# A nanobody against an actinomycete YCII-related domain

This site on a YCII-related domain-containing protein from Actinomycetota poses a problem of mixed chemistry. A helical stretch offers methionines and aromatic rings, while the adjoining strands and proline-rich loop present polar side chains and backbone. A binder has to cover the greasy surface without stranding polar groups away from water.

All structures and binding outcomes described here are computational predictions, not measurements.

Target sequence: MQYMILIHSEPMEGPNPGAPGFEEMMAPWMAFNQKLVDGGHMVTAAQLQGTETATTIRRASGGTDTVVDGPFAETKEHLGGIYLVEAKDLDEALALAAAVPIQAGSLEVRPVVPS

Starting nanobody: QVQLVESGGGLVQPGGSLRLSCAASGFSIKYFLLTWVRQAPGKGPEWIADISSLGRINRDDSTKGRFTISRDNAKNTLYLQMTSLKPEDTALYYCTAKPDVPYGFGKPYDYRGPGTQVTVSS

Predicted structure:
């Protein structure tokens, strides 16, 4: 059964590629991705750019679309990425989500409607 | 200091083959999603293929079976093997790299090389 893991975090700065600390920052993520693949859990993953690149189209019933710069929600924690995983049940999906190597933020887990 | 540099382009006859390279310096490609893109004169950029940090490959259907993407992390280099080349493949070919992690830093790590020209003409 497929589950979406939505990664919400505050915007933060990390070292750029080639700078000290970049590989140390990336290594836990690669290790987590490898564990998902080895366990047959990895379906896909995606990283989003920062909310400064976001555009929102708001549609009213029977009305005109409104196009607004910025993300859908005004929160401190913003959607920064997703995993789509295969897990046998919600308990396994939550265990996978708990292993995501963020320092601070929220990991929202939601089952995907079966196709 | 951080660079991607493509090579291996040139003039080739229809039906010919080329191997493109994209050499990275100033960072390790190990943690990166790597992509080949081409752009013909007067056209927008066209995604060809990408290869994940763990080796997963996605390819555009129009070049599938003729173009093969690969990476060699020990040599810090991305490759595109092209066969059965057609005049329609004439374009500037360039590579891009971005961190292969769904962690929302919000920064685009938008590394792109200057490209190598491929010209296929009879």
């Amino acid at each position: 059964m497929q589950y979406m893991i939505l990664i919400h975090s505050e915007p933060m700065e990390g070292p750029n590629p080639g700078a000290p600390g970049f590989e140390e920052m990336m290594a836990p993520w690669m290790a987590f991705n490898q564990k998902l693949v080895d366990g047959g859990h990895m379906v896909t993953a995606a990283q989003l750019q920062g909310t400064e690149t976001a555009t929102t189209i708001r549609r009213a019933s029977g009305g005109t679309d409104t196009v607004v710069d910025g993300p859908f929600a005004e929160t401190k924690e913003h959607l920064g990425g997703i995993y789509l995983v295969e897990a046998k049940d919600l308990d396994e999906a939550l265990a996978l989500a708990a292993a995501v190597p963020i320092q601070a933020g929220s990991l929202e887990v939601r089952p995907v409607v079966p196709s | 200091q951080v660079q991607l540099v493509e090579s291996g382009g040139g003039l080739v006859q229809p039906g010919g083959s080329l191997r493109l390279s994209c050499a990275a310096s100033g960072f390790s490609i190990k943690y990166f999603l790597l992509t080949w893109v081409r752009q013909a004169p007067g056209k927008g950029p066209e995604w060809i293929a990408d290869i994940s940090s763990l080796g997963r490959i996605n390819r555009d259907d129009s070049t599938k079976g003729r173009f093969t993407i690969s990476r060699d992390n020990a040599k810090n280099t991305l490759y595109l093997q092209m066969t059965s080349l057609k005049p329609e493949d004439t374009a500037l070919y360039y590579c891009t790299a971005k961190p292969d992690v769904p962690y929302g830093f919000g920064k685009p790590y938008d590394y792109r090389g200057p490209g190598t020209q491929v010209t296929v003409s009879s």

Residues are numbered sequentially along each chain, not by an antibody scheme.

## The helix face and the CDR3 tip

The first mutant, Y31F, is about as likely to bind as the starting design, by the model. In CDR1, Tyr31 lies against the target's Glu23, Met26, Ala27 and Met30, and phenylalanine keeps all but Ala27. The hydroxyl seems to contribute little, and the starting design remains the running best.

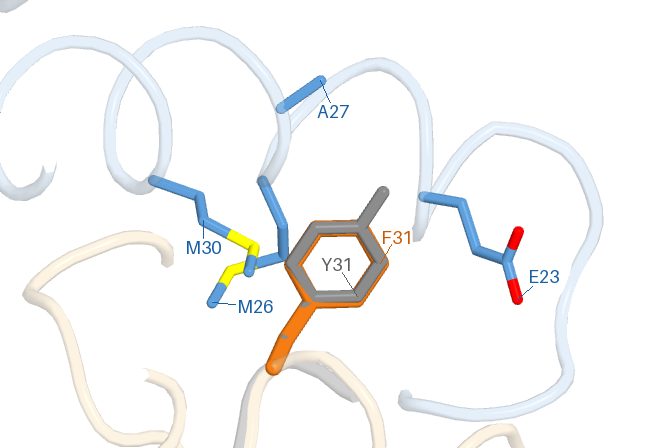
Y31F beside target Glu23, Met26, Ala27 and Met30, with the old side chain gray, the new one orange and target residues blue. These views use one predicted model apiece and draw its polar contacts as dashes; the text goes by what most predictions agree on, which may be fewer bonds.

Y103H, in CDR3, is favored by the calculation and becomes the running best. Tyr103 rests against target Met12 and Trp29, its backbone hydrogen-bonded to Gln47. Histidine keeps these contacts, reaches Pro11 and adds a hydrogen bond to Ser9. Nearby, the binder's Gly104 and Gly106 now bond to the backbone of target Met12, with Gly106 releasing target Gly50. A smaller ring carrying its own donor and acceptor plausibly lets the loop settle against this polar edge.

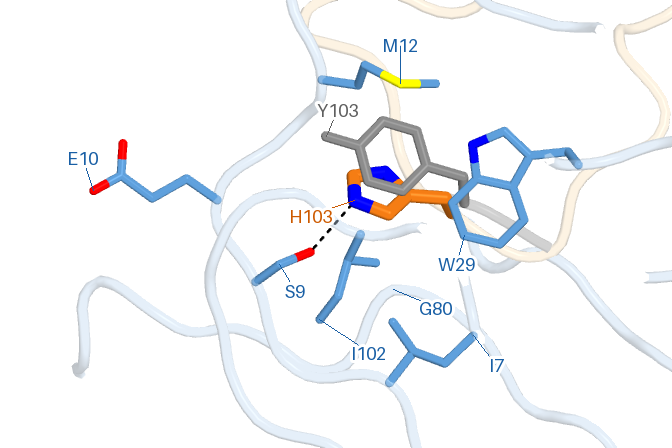
Y103H among target Ile7, Ser9, Glu10, Met12, Trp29 and Gly80.

F105A is expected to hurt, and is not kept. Phe105 leans on target Met12, which alanine can scarcely reach. The binder's His103 also loses its bond to target Ser9, so in this setting the large ring may both cover the methionine and steady the loop.

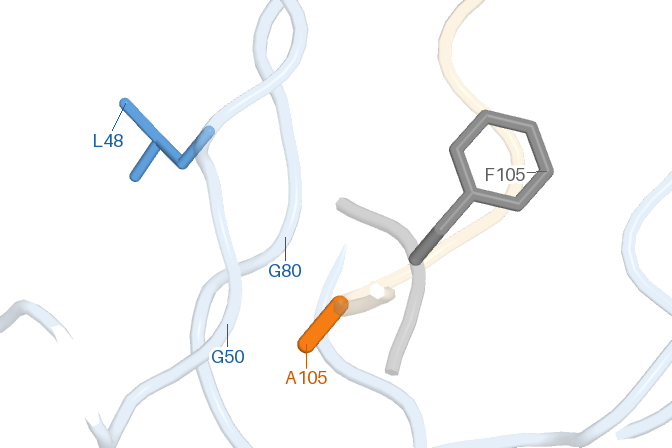
F105A with target Leu48, Gly50 and Gly80, the old binder superposed on the new pose.

## CDR3 and its neighbouring loops

The calculation strongly disfavors G26Y + F32Y + P99Q + G104Y. In the running best, Gly26 grazes target Pro17 and Gly18, Phe32 meets target Pro17 and Phe22, Pro99 touches target Met26, and Gly104 bonds to the backbone of target Met12. The mutant cannot be placed reliably on the target, so there are no new contacts to interpret and no single edit to blame. All four are dropped.

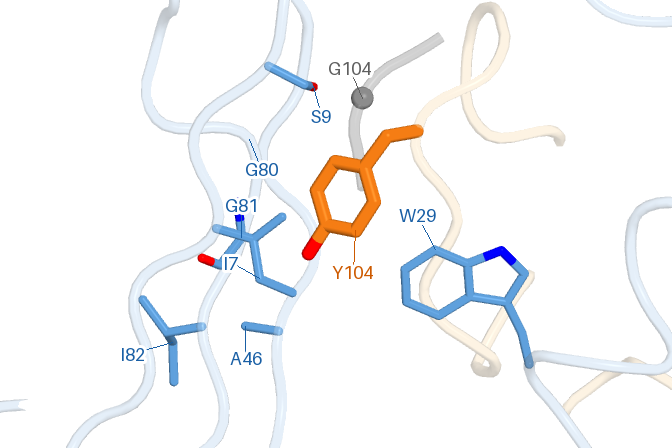
G104Y with target Ile7, Ser9, Trp29, Ala46, Gly80, Gly81 and Ile82.

D100E makes binding less likely, by the model, so aspartate stays. Asp100 only brushes target Met26 and Asn33, and glutamate only Met26. Further along CDR3, some contacts are gained, but Pro102 leaves target Ile7 and Gly81, and His103 leaves target Pro11. The extra methylene may therefore act through the shape of the loop.

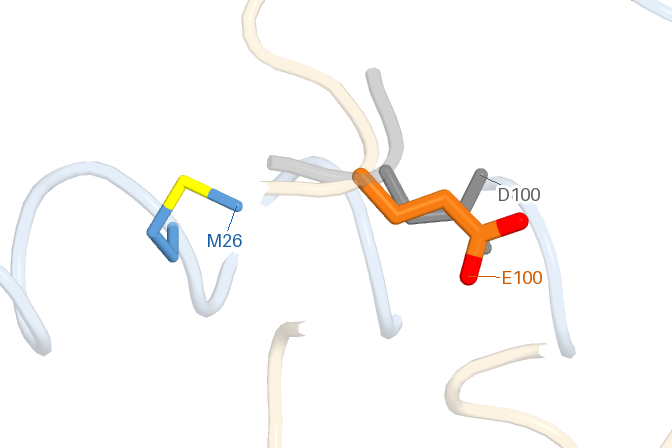
D100E next to target Met26.

P102F is expected to help, and joins Y103H in the running best. Pro102 contacts target Ile7, Trp29, Ala45, Gly81 and Tyr83, whereas phenylalanine lies against Trp29 and Gln47. The binder's Val101 gains target Met30, although His103 gives up its bond to target Ser9. The shorter list of partners does not itself explain the improvement. A broad ring may suit the tryptophan better, or removing proline may free the backbone.

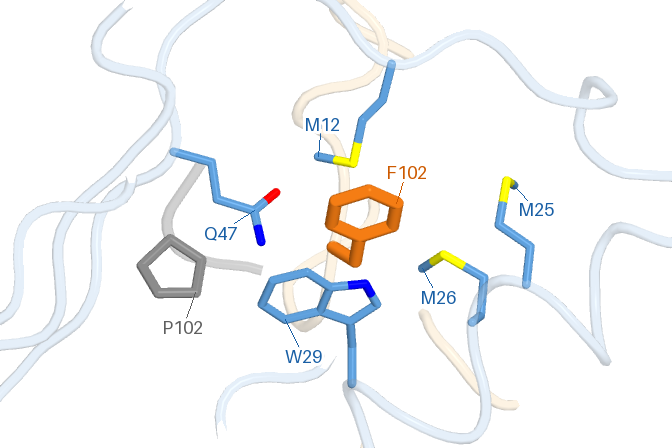
P102F with target Met12, Met25, Met26, Trp29 and Gln47, the old binder overlaid on the new pose.

With Y31F + L54F + P99L + F105A, the model finds binding more likely, and all four edits enter the running best. Phe31 trades target Ala27 for Phe22, and Leu99 settles against target Met26, which proline was only grazing. In CDR2, Phe54 largely withdraws from the helix, where leucine met target Met30, Asn33 and Gln34. Ala105 replaces ring contact with target Met12 by a backbone hydrogen bond to it, and touches Pro11.

The binder's His103 now sits on the target's strands, against Ala45, Ala46, Gln47 and Tyr83, with a hydrogen bond to Tyr83 and a backbone bond to Gly81. No one edit can take the credit. F105A was disfavored alone in an earlier background, so either its effect depends on its neighbours or the other edits outweigh its cost.

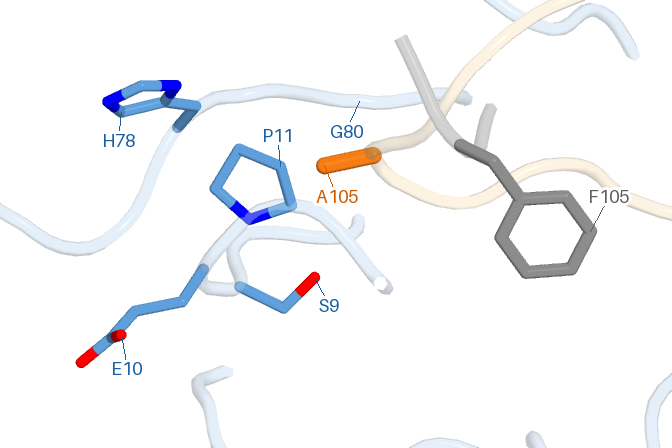
F105A with target Ser9, Glu10, Pro11, His78 and Gly80, the old binder superposed on the new pose.

## CDR2 and the strand face

S53T is expected neither to help nor to hurt, and is not carried forward. Ser53 just skims target Met30, and threonine makes no lasting contact. The added methyl group apparently has nothing to bury itself against.

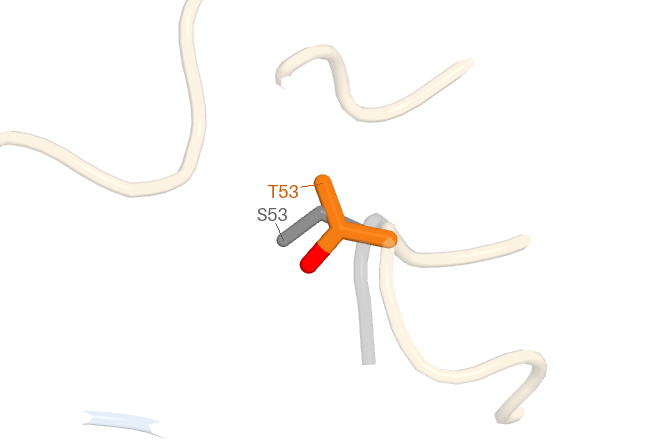
S53T, with no target residue near enough to be drawn.

H103W is far less likely to bind, by the model. Tryptophan lies against the target's helical Met25, Met26 and Trp29, abandoning histidine's strand contacts and hydrogen bonds. The neighbouring Phe102 loses target Met12 and Met26. The indole is probably too large for histidine's place, and competes for surface that the binder already covered. Histidine stays.

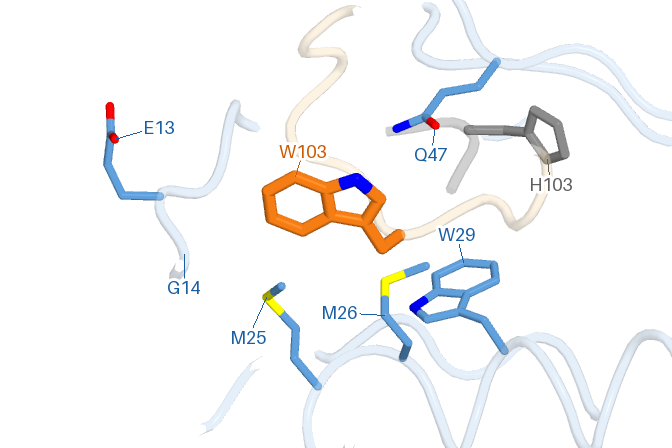
H103W with target Glu13, Gly14, Met25, Met26, Trp29 and Gln47, the old binder laid over the new pose.

The calculation is indifferent to S52N, leaving the running best unchanged. Neither serine nor asparagine holds a contact with the target from this CDR2 position, which fits a loop now at the margin of the interface.

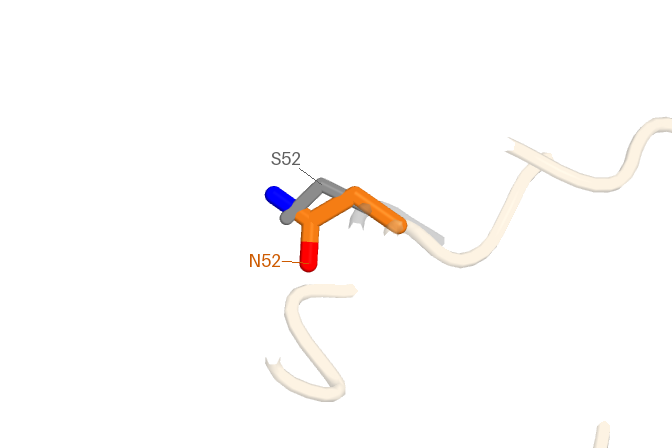
S52N, with no target residue within drawing distance.

## CDR1 and the CDR3 turn

F32Y on its own is disfavored by the calculation and set aside. Phe32 rests on target Pro17, while tyrosine makes only glancing contact with Pro17 and Phe22. The binder's Phe31 also loses target Phe22, though Tyr109 picks it up. The hydroxyl seems to sit poorly against this nonpolar patch, loosening CDR1.

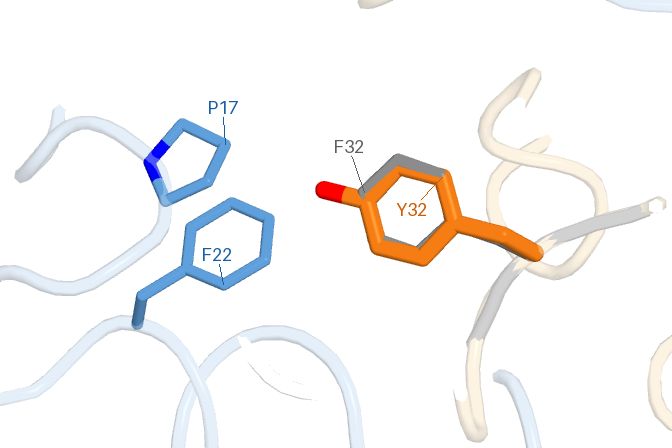
F32Y beside target Pro17 and Phe22.

F31Y + H103F + A105F + P108N is expected to hurt badly, and none of it is kept. Tyr31 adds a hydrogen bond to target Glu23, and Asn108 loses proline's faint contact with target Gln47. Phe105 spreads over target Ser9 to Pro11 and His78 to Gly80, but forfeits the backbone bond to Met12. Phe103 stays near the strands without histidine's bonds to target Gly81 and Tyr83. Added surface apparently cannot repay the lost hydrogen bonds, although the edits cannot be separated here.

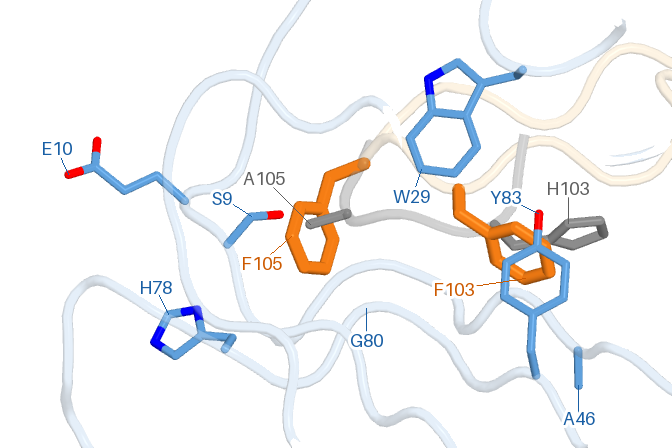
H103F + A105F with target Ser9, Glu10, Trp29, Ala46, His78, Gly80 and Tyr83.

Taken alone, H103F is strongly disfavored by the calculation, so the running best stands. Phenylalanine touches target Trp29 and Gln47 but loses Ala45, Ala46 and the bonds to Gly81 and Tyr83. The binder's Gly106 also releases target Gln47. Since phenylalanine is only modestly larger than histidine, this suggests that the ring nitrogens matter as well as size, consistent with the tyrosine and tryptophan results.

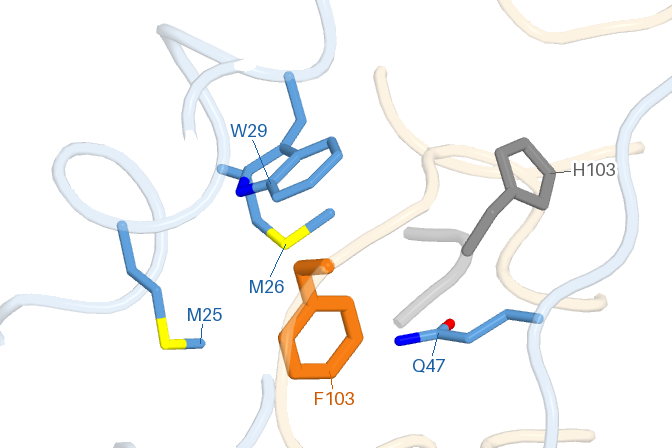
H103F with target Met25, Met26, Trp29 and Gln47, the old binder superposed on the new pose.

The mutant H103F + A105N + G106P + P108G is much less likely to bind, by the model, and is discarded. Phe103 meets target Ile7, Trp29 and Gln47, again without histidine's hydrogen bonds. Asn105 loses the backbone bond to target Met12, and Gly108 has no lasting partner. Pro106, which has no amide hydrogen and restricts the turn, loses glycine's bond to target Gln47. H103F is very costly by itself, so the other edits cannot be judged from this result.

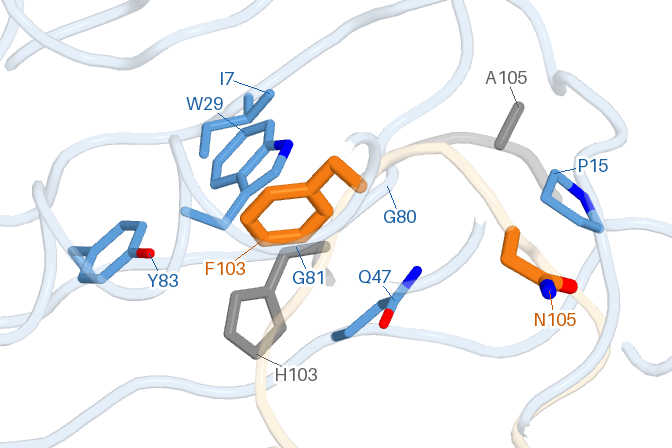
H103F + A105N with target Ile7, Pro15, Trp29, Gln47, Gly80, Gly81 and Tyr83, the old binder overlaid on the new pose.

G104Y as a single edit is expected to hurt severely, and glycine is retained. Gly104 lies close to target Ile7, Trp29, Gln47, Gly80 and Gly81 while hardly engaging them. Tyrosine goes instead to target Met12, Glu13, Gly14 and Met25, and the binder shifts. Its Phe102 moves from target Met12 and Met26 toward the strands, and Val101 loses a backbone bond to target Asn33. Glycine probably serves by fitting a tight turn where a large ring cannot.

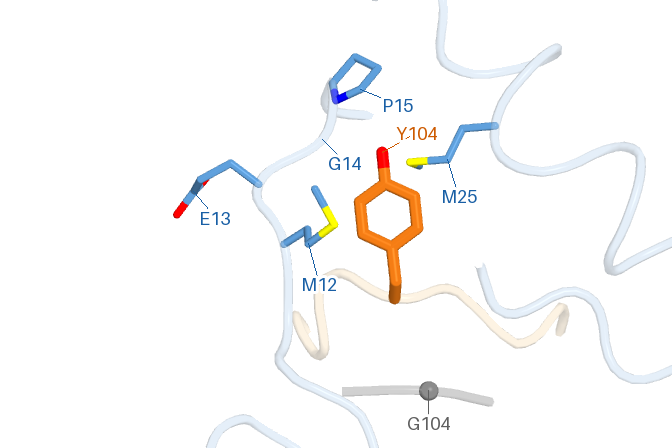
G104Y with target Met12, Glu13, Gly14, Pro15 and Met25, the old binder laid over the new pose.

F31H is disfavored by the calculation, and phenylalanine stays. Phe31 covers target Phe22, Glu23, Met26 and Met30. Histidine keeps the methionines and hydrogen-bonds to Glu23, but lets go of Phe22. A bond competing with water is presumably poor compensation for nonpolar cover, which tyrosine and phenylalanine can both supply.

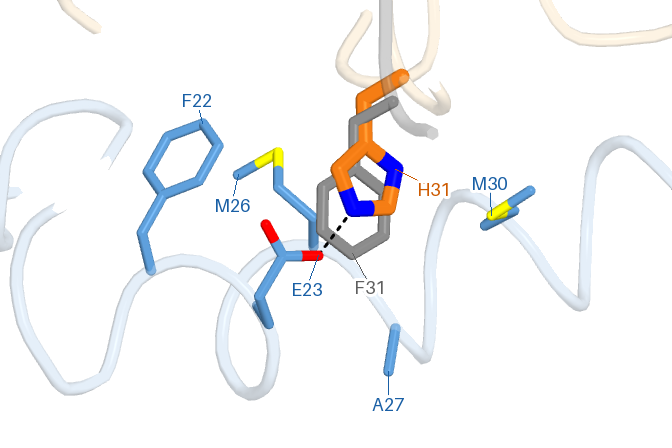
F31H beside target Phe22, Glu23, Met26, Ala27 and Met30.

## The interface as a whole

The best design overall carries Y31F + L54F + P99L + P102F + Y103H + F105A, and the model finds it far more likely to bind than the starting nanobody, with a confidently predicted interface.

Final sequence: QVQLVESGGGLVQPGGSLRLSCAASGFSIKFFLLTWVRQAPGKGPEWIADISSFGRINRDDSTKGRFTISRDNAKNTLYLQMTSLKPEDTALYYCTAKLDVFHGAGKPYDYRGPGTQVTVSS

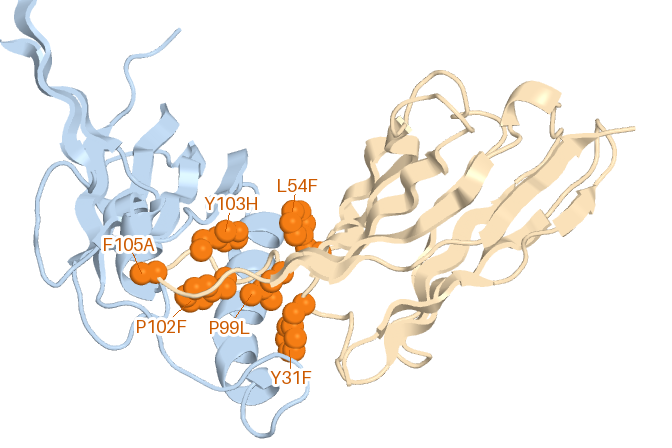
The final complex, with the target pale blue, the binder pale orange and side chains that differ from the start as orange spheres.

The predictions favor nonpolar cover for the target's helix and precise polar contacts for its strands. In the binder, Leu99, Val101 and Phe102 together cover the patch formed by target Met26, Trp29 and Met30, alongside a six-membered aromatic ring at position 31. The binder's Phe27, Phe32, Tyr109 and Tyr111 gather around target Pro17, and its Lys30 forms a salt bridge with target Glu23.

At the CDR3 tip, the predictions favor histidine at 103, compact and able to hydrogen-bond to target Tyr83, followed by glycine at 104. The binder's Ala105 and Gly106 supply backbone bonds to target Met12 and Gln47, though alanine is favored only in combination with other edits. Conservative edits at binder positions 52 and 53 make no evident difference. What the predictions advise against is a larger or purely nonpolar ring at 103, a bulky residue at 104, a longer acid at 100, a hydroxyl on Phe32 and histidine at 31.